Nanobody variants against GlcNAc-PI de-N-acetylase from Hyphomicrobiales

Target sequence: MLQPGDFHHCVIIMAHPDDEILWASSILAAAKKVVLCYGDTADAAVSRGRAALLRDFPLTSVMGLNIRESRSFLTTNWDRPIETAYGIQCGLDRDGYARNFELVAAAIAEHVGEGDLVVTHNPWGEYGHEEHVQVYRAVSALRKERDFRLVVTGYAGDRVLSFMEMNMPRLGHSITLPTDKSLALSLKQHYQKHDSWTWDDGYVWPDQELFYEVTAVDAPLRPVRGPMASLPMNMLLIDGHLPIWHRVLRRSKRTLLVALDRVIGSLRGKR

Starting nanobody, numbered sequentially along the chain: QVQLQESGGGLVQAGGSLRLSCAASGNILSSNPNGWYRQAPGKEREFVAAILPTGRLLYADSVKGRFTISRDNAKNTVYLQMNSLKPEDTAVYYCASIYYGYWGQGTQVTVSS

Structure prediction before any mutation:
């Protein structure tokens, strides 16, 4: 059974700079190592900002790798997800996405020891991010060669709720931990200082974060039947780059989603 | 301090071969993937090949079967053997220390038709 003390000296492995504070603030200060995989993006200014913020990051446990993001984001059919050995079947840049798996897997092997507790992205990618699923897949694949405990975040956005339910046979009981909002906000300011905060400025951290231990990594996905079951989760209200409503009232609204920006998926696509 | 220096570029006719070398001035090969990227005018830099610390090799689909990456740890050097060159292989080729983002200055490869 997971206990709060089990997270002492854990290893956190996340896809992008910002994921460590968005999805794991409750355990971040307790981690002995935090690896952020995709430091390089198509946006050179964001890439320079990520390099700068990681050089003087306030927590010495945090390190970044300069792996270039693939163009896979928002290209998967989350209504009919197809798992692959390197993540999930995406609609674009499949070769670059698959190559990134090898780079991520090799890095994970250098930072995960026998008997560690490793915390990473969930197999549904929080809100359906292909690179989050890829990082999960790389960590889960290492368990075939090395004995460590695997823990995933309990965040889920609208588009992946059925896929989360399909994954439940792989998961054990959940645990909740109090969010470290003051640390998360302080680190957000560090990202903003380097012009590298690309997440919703209006995001509000929950009071508690939920985690699941992965106890049966090879269990088959369960078909979804009927109304969705009530599942413990941190629900994300960010699908539909449009907002809206209560939150806003709305999102970075993005107003509109910018129309022009209208750019569909644009703000999140920058990751 | 790590520096990467490419050599071996030049002009070659289609169907020809070149061998690129990347000499490293620091001990960077044992725990970091080293690789080759290329950039043609007006295009983004793209992945070509990498060798992982374990010896595992990665290639872009556009070069599989024609290019071979290798490493000589005693000489602290990474090589790219390029065979059956095509005009679309024309680019500046960069050696990289991938996890840490170190890059060489680049070497020009021009493949004439």
């Amino acid at each position: 059974m997971l206990q709060p003390g089990d997270f002492h000296h854990c290893v956190i492995i996340m896809a992008h700079p910002d994921d460590e504070i968005l999805w794991a603030s409750s355990i971040l200060a307790a981690a002995k190592k935090v690896v952020l995989c995709y430091g390089d993006t198509a946006d050179a200014a964001v890439s320079r900002g990520r390099a700068a913020l990681l050089r003087d990051f306030p927590l010495t446990s945090v390190m970044g790798l300069n792996i270039r993001e693939s163009r896979s984001f928002l290209t998967t059919n989350w209504d009919r997800p197809i798992e692959t050995a390197y993540g999930i079947q995406c609609g674009l840049d499949r070769d670059g996405y698959a190559r990134n798996f090898e780079l991520v897997a090799a890095a994970i092997a250098e930072h995960v020891g026998e008997g560690d507790l490793v915390v990473t992205h969930n197999p549904w990618g929080e809100y359906g991010h292909e690179e989050h699923v890829q990082v999960y897949r790389a960590v889960s694949a290492l368990r075939k060669e090395r004995d460590f405990r695997l823990v995933v975040t309990g965040y889920a956005g609208d588009r992946v709720l059925s896929f989360m339910e399909m994954n439940m046979p792989r998961l054990g009981h959940s645990i909740t931990l109090p969010t470290d909002k003051s640390l998360a906000l302080s680190l957000k300011q560090h990202y903003q200082k380097h012009d590298s905060w690309t997440w919703d400025d209006g995001y509000v951290w929950p009071d508690q974060e939920l985690f699941y231990e992965v106890t049966a990594v090879d269990a088959p996905l369960r078909p979804v039947r009927g109304p969705m079951a009530s599942l413990p989760m941190n629900m994300l209200l960010i699908d539909g780059h449009l907002p809206i409503w209560h939150r806003v009232l709305r999102r970075s609204k993005r107003t509109l989603l910018v129309a022009l920006d209208r750019v569909i998926g644009s703000l999140r696509g920058k990751r | 301090q790590v520096q990467l220096q490419e050599s071996g570029g030049g002009l070659v006719q289609a169907g020809g071969s070149l061998r690129l070398s990347c000499a490293a001035s620091g001990n960077i090969l044992s725990s970091n993937p080293n690789g080759w990227y290329r950039q043609a005018p007006g295009k983004e830099r793209e992945f070509v090949a990498a060798i992982l610390p374990t010896g595992r090799l990665l290639y872009a689909d556009s070069v599989k079967g024609r290019f071979t990456i290798s490493r000589d740890n005693a000489k602290n050097t990474v090589y790219l053997q390029m065979n059956s060159l095509k005009p679309e292989d024309t680019a500046v080729y960069y050696c990289a220390s991938i996890y840490y983002g170190y890059w060489g200055q680049g070497t020009q490869v021009t493949v004439s038709s």

All structures and binding effects described here were computed rather than measured.

The first variant was L58→I/Y100→F. Binder L58, in CDR2, rested against target E102, while binder Y100, in CDR3, grazed target N66. The pair was flagged as probably far looser than the parent, the best design so far. No reliable pose emerged. Branching nearer the backbone may have spoiled the fit at 58, but the loss of the Y100 hydroxyl could also have contributed.

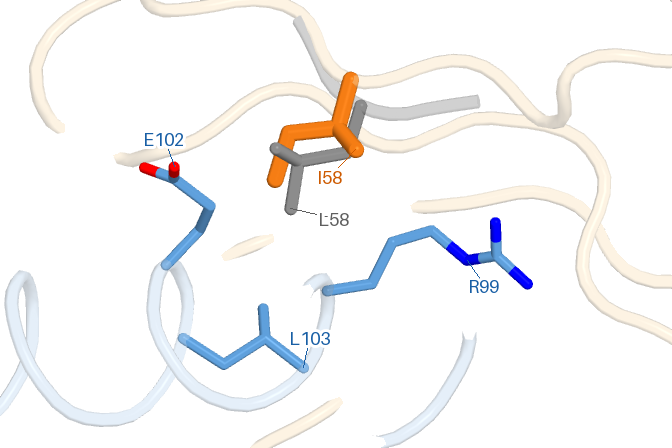
L58→I beside target R99, E102 and L103, with the old side chain gray, the new one orange and target residues blue. In every panel, a dashed line is a polar contact in that particular model; the discussion ignores those that don't recur across predictions.

Y99→I changed a CDR3 tyrosine that packed against target L65, I67 and A107, paired backbones with target N66, and hydrogen-bonded to the target backbone at L103 and A107. This variant was predicted to bind much worse. It could not be placed with confidence, plausibly because isoleucine has neither the ring's reach nor its hydroxyl.

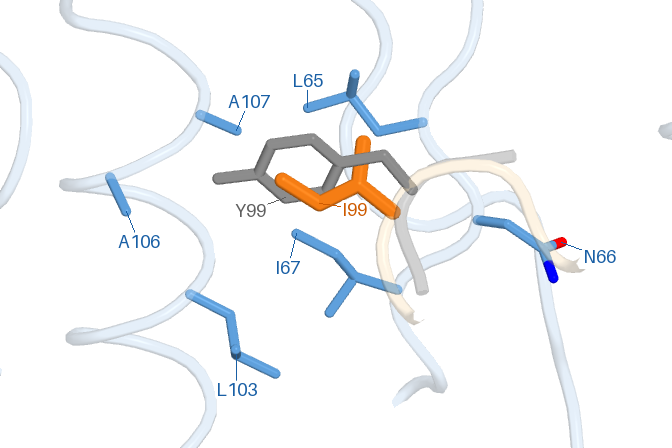
Y99→I among target L65, N66, I67, L103, A106 and A107.

In L52→W/Y100→F, the old CDR2 leucine brushed target E102, L103 and A106, and the tyrosine brushed target N66. The edits greatly weakened modelled binding. The pose became uncertain. Tryptophan may have been too bulky beside the target helix, although Y100→F, shared with the first variant, remained a suspect too.

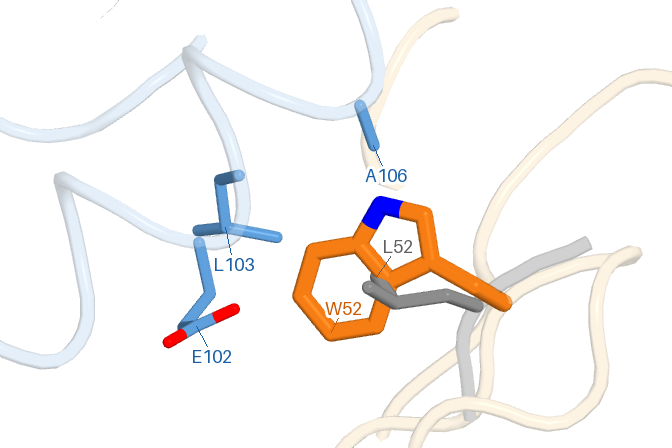
L52→W laid onto the parent's pose, near target E102, L103 and A106.

R56→L replaced a CDR2 arginine that lay against target E102 and formed a salt bridge with it. On evaluation, this binder was expected to bind far more weakly than the parent. No dependable complex was found. Leucine cannot pair with a carboxylate, so the loss of positive charge was the likely cause.

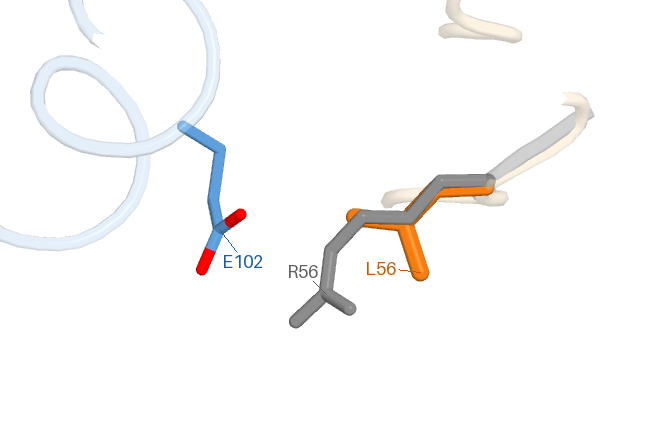
R56→L overlaid on the parent's pose, beside target E102.

P33→Y/G101→N altered a CDR1 proline seated on target L103 and a CDR3 glycine in marginal contact with target N66. In the predictions, the pair appeared to compromise binding severely. Its placement was unresolved. Tyrosine may have crowded target L103, or losing proline or glycine may have reshaped a binder loop.

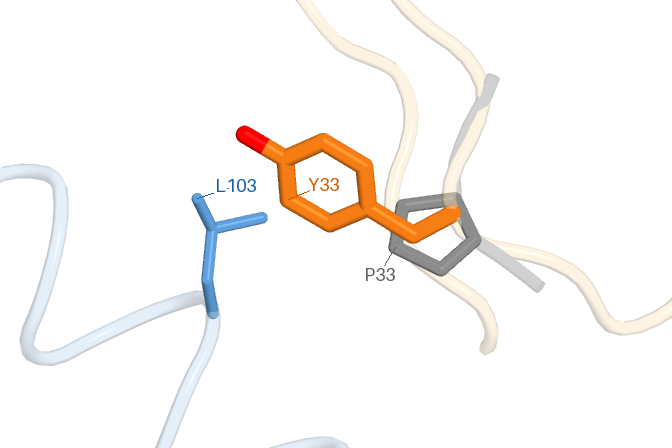
P33→Y laid onto the parent's pose, beside target L103.

N32→S/R56→K combined an edit at CDR1 N32, which had no stable target contact, with one at the arginine bridged to target E102. It came out as probably tighter than the parent and was carried forward. Binder K56 kept the salt bridge without arginine's packing, and S32 made no lasting contact. This suggested that charge mattered more than bulk at 56, though the contacts did not explain the gain and neither edit was tried alone.

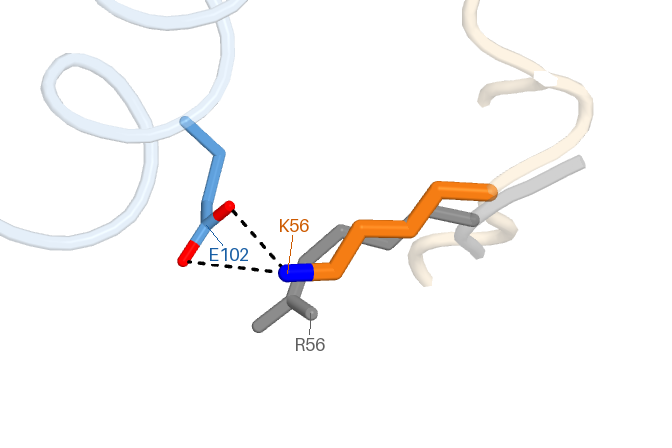
R56→K beside target E102.

L57→I changed a CDR2 residue with no consistent target contact. This variant was predicted to bind better, and it became the parent. Binder I57 also stayed off the target, but binder L52 now packed against target A106. The β-branched side chain may have acted indirectly, adjusting how CDR2 met the helix.

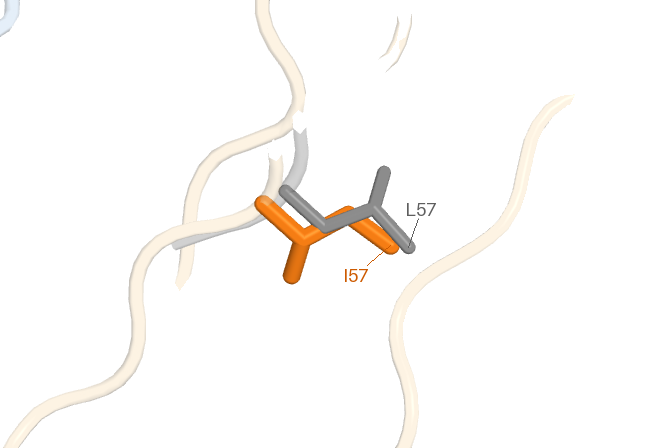
L57→I, with no target residue close enough to draw.

L58→E/I98→H replaced two hydrophobic binder residues, L58 against target E102 and CDR3 I98 against target L103. The edits sharply weakened computed binding. No trustworthy pose remained. Glutamate could have been repelled by target E102, and histidine could have been too polar for target L103; the two effects could not be separated.

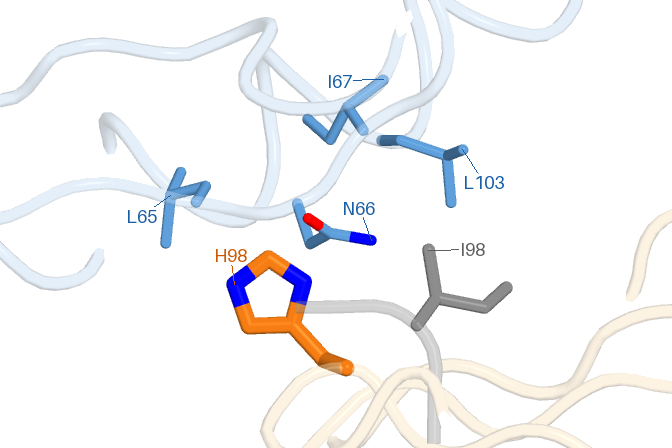
I98→H overlaid on the parent's pose, with target L65, N66, I67 and L103.

T54→N/I57→T involved two CDR2 positions, neither in steady contact with the target. When evaluated, it was predicted to bind about as strongly as the parent, which was retained. Neither new residue engaged the target, and binder L52 lost its packing on target A106. These positions seemed to tolerate polar side chains, and the lost contact seemed dispensable.

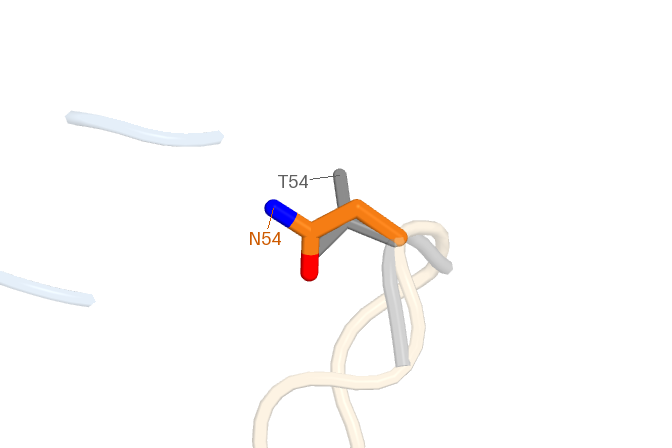
T54→N, with no target residue near enough to show.

L58→Y/Y99→V changed the binder leucine on target E102 and the tyrosine spanning target L65, N66, I67, L103 and A107. The pair appeared to reduce predicted binding drastically. The model settled on no clear pose. Valine probably shared isoleucine's shortcomings at 99, and a ring at 58 may have added crowding.

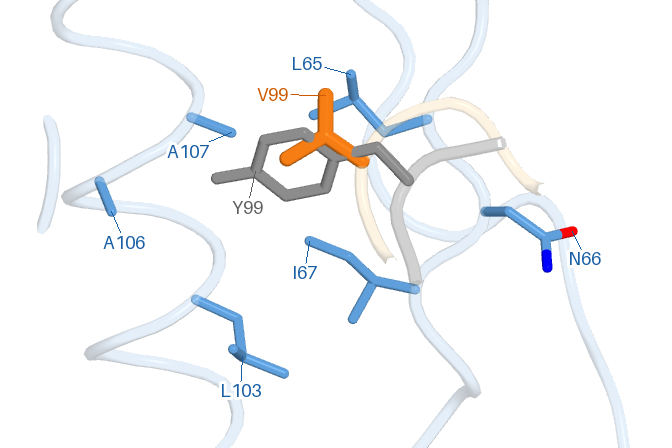
Y99→V among target L65, N66, I67, L103, A106 and A107.

L52→N/Y99→R replaced the binder leucine touching target A106 along with that same tyrosine. It was flagged as probably much looser than the parent. No contacts could be reliably assigned. Both edits put polar groups against nonpolar surface, and burying arginine's charge near target L65 and I67 would likely be costly.

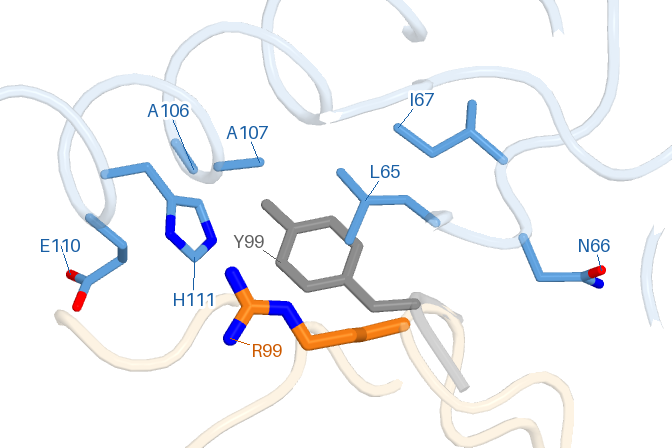
Y99→R laid onto the parent's pose, with target L65, N66, I67, A106, A107, E110 and H111.

Y99→F/Y100→Q edited the binder tyrosine whose hydroxyl reached the backbone of target L103 and A107, and its neighbour, which skimmed target N66. This variant was modelled as binding far worse. Binder F99 kept the packing on target L65, I67 and A107 and the backbone pairing with N66, but the hydroxyl's bonds were gone. Binder Q100 still skimmed target N66, while binder L52 no longer packed on target A106. The missing bonds were a plausible cause, though not isolated here.

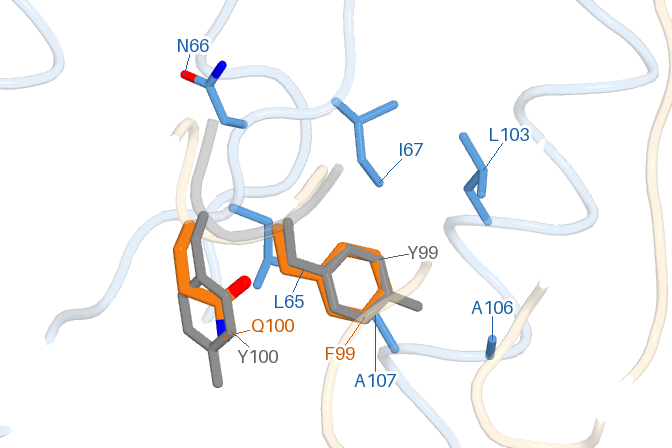
Y99→F/Y100→Q with target L65, N66, I67, L103, A106 and A107.

K56→R/Y99→I changed the binder lysine paired with target E102 and the tyrosine lying on target L65, I67 and A107. The edits weakened predicted binding by a wide margin. The pose was again uncertain. Arginine had formed the salt bridge in the starting design, whereas Y99→I had been damaging alone, making it the likelier cause.

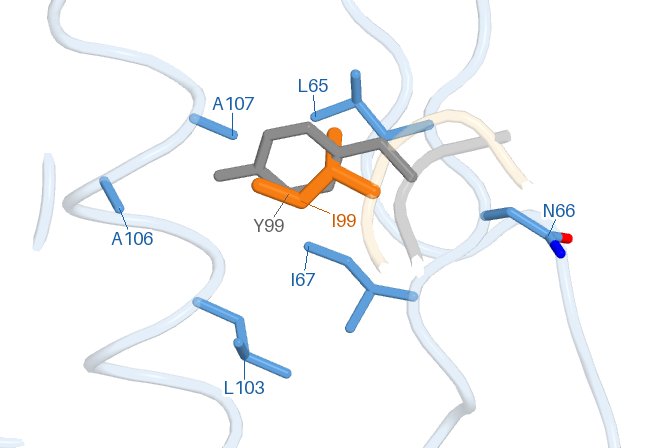
Y99→I near target L65, N66, I67, L103, A106 and A107.

T54→S/Y59→M altered two CDR2 residues that lacked persistent target contacts. On evaluation, this binder was expected to bind more strongly than the parent, and both edits were kept. Neither S54 nor M59 gained a steady partner, so the contacts left the improvement unexplained. A subtle change in CDR2 conformation was one possibility.

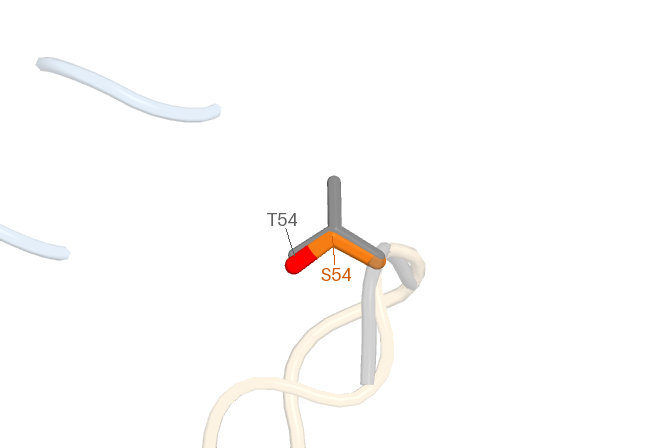
T54→S, with no target residue within drawing distance.

P33→I/K56→H replaced the binder proline on target L103 and the lysine bridged to target E102. By the calculations, the pair appeared to compromise binding heavily. No convincing complex resulted. Histidine is shorter than lysine and mostly uncharged at neutral pH, so it probably could not sustain the bridge; losing proline may also have disturbed CDR1.

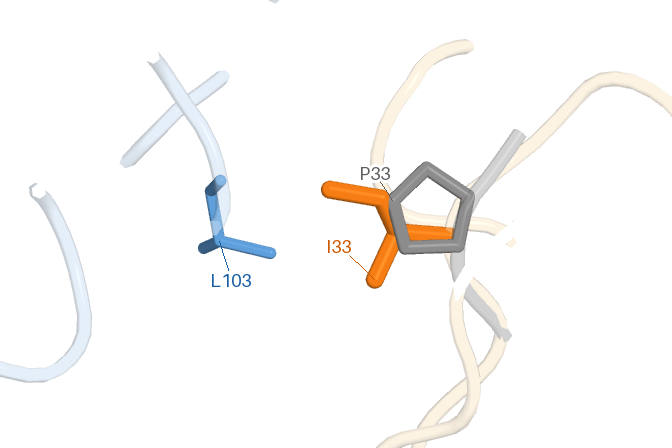
P33→I overlaid on the parent's pose, beside target L103.

Y99→F was then tried alone. In this parent, binder Y99 packed against target L103 as well as L65, I67 and A107, with its hydrogen bonds intact. The variant was flagged as probably far looser. Binder F99 held on to target L65, I67 and A107 and added a second hydrogen bond from its backbone to target N66, while binder L58 picked up target L103. However, F99 lost the L103 packing and the bonds to the helix backbone. Since only the hydroxyl had been removed, it seemed to be a key anchor.

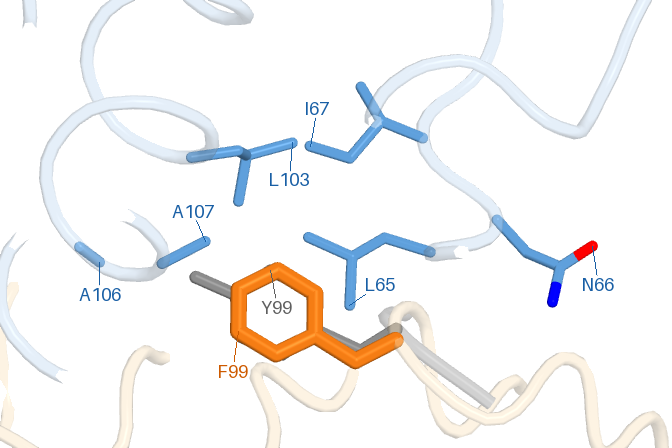
Y99→F among target L65, N66, I67, L103, A106 and A107.

K56→H/I98→M changed the binder's salt-bridge partner for target E102 and the isoleucine resting on target L103. This variant was predicted to bind much worse. It had no well-defined pose. Loss of charge at 56 was again a reasonable explanation, though flexible methionine may also have packed less neatly than isoleucine.

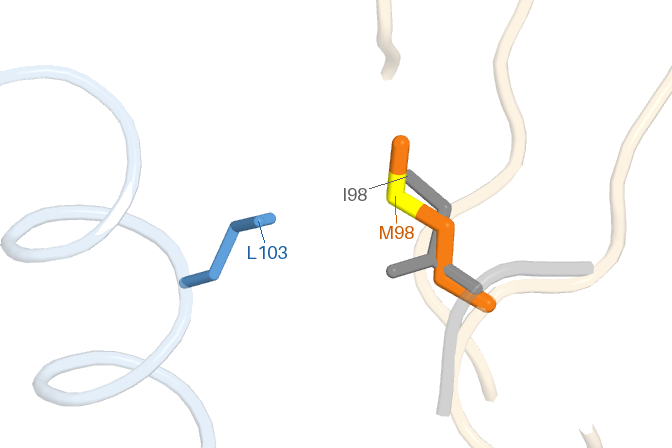
I98→M laid onto the parent's pose, beside target L103.

The best design overall carried N32→S/T54→S/R56→K/L57→I/Y59→M. It was predicted to bind far better than the starting nanobody, with a confidently modelled interface.

Final sequence: QVQLQESGGGLVQAGGSLRLSCAASGNILSSSPNGWYRQAPGKEREFVAAILPSGKILMADSVKGRFTISRDNAKNTVYLQMNSLKPEDTAVYYCASIYYGYWGQGTQVTVSS

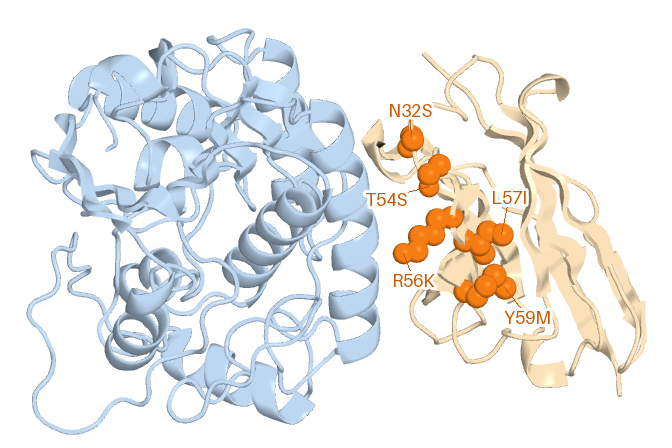
The whole final complex, with the target pale blue, the binder pale orange and side chains that differ from the start as orange spheres.

The predictions most clearly favored tyrosine at binder 99, with its ring on target L65, I67, L103 and A107, its backbone paired with N66, and its hydroxyl bonded to the helix backbone. They also favored a positive side chain at binder 56, lysine in the best design, opposite target E102. Compact nonpolar binder residues supplied further packing: P33 and I98 on target L103, L52 on target A106, and L58 on target E102. These four were only changed in paired edits, so their individual needs were less certain. In the framework, F47 lay on target R99 and D61 sat near the like-charged target D95, but neither was varied.

On these predictions, the things to avoid were replacing binder Y99, even with phenylalanine, removing the charge at 56, and probably adding bulk or polarity at the packing positions. The favored designs kept that core and varied binder positions 32, 54, 57 and 59, which made no steady contact with the target.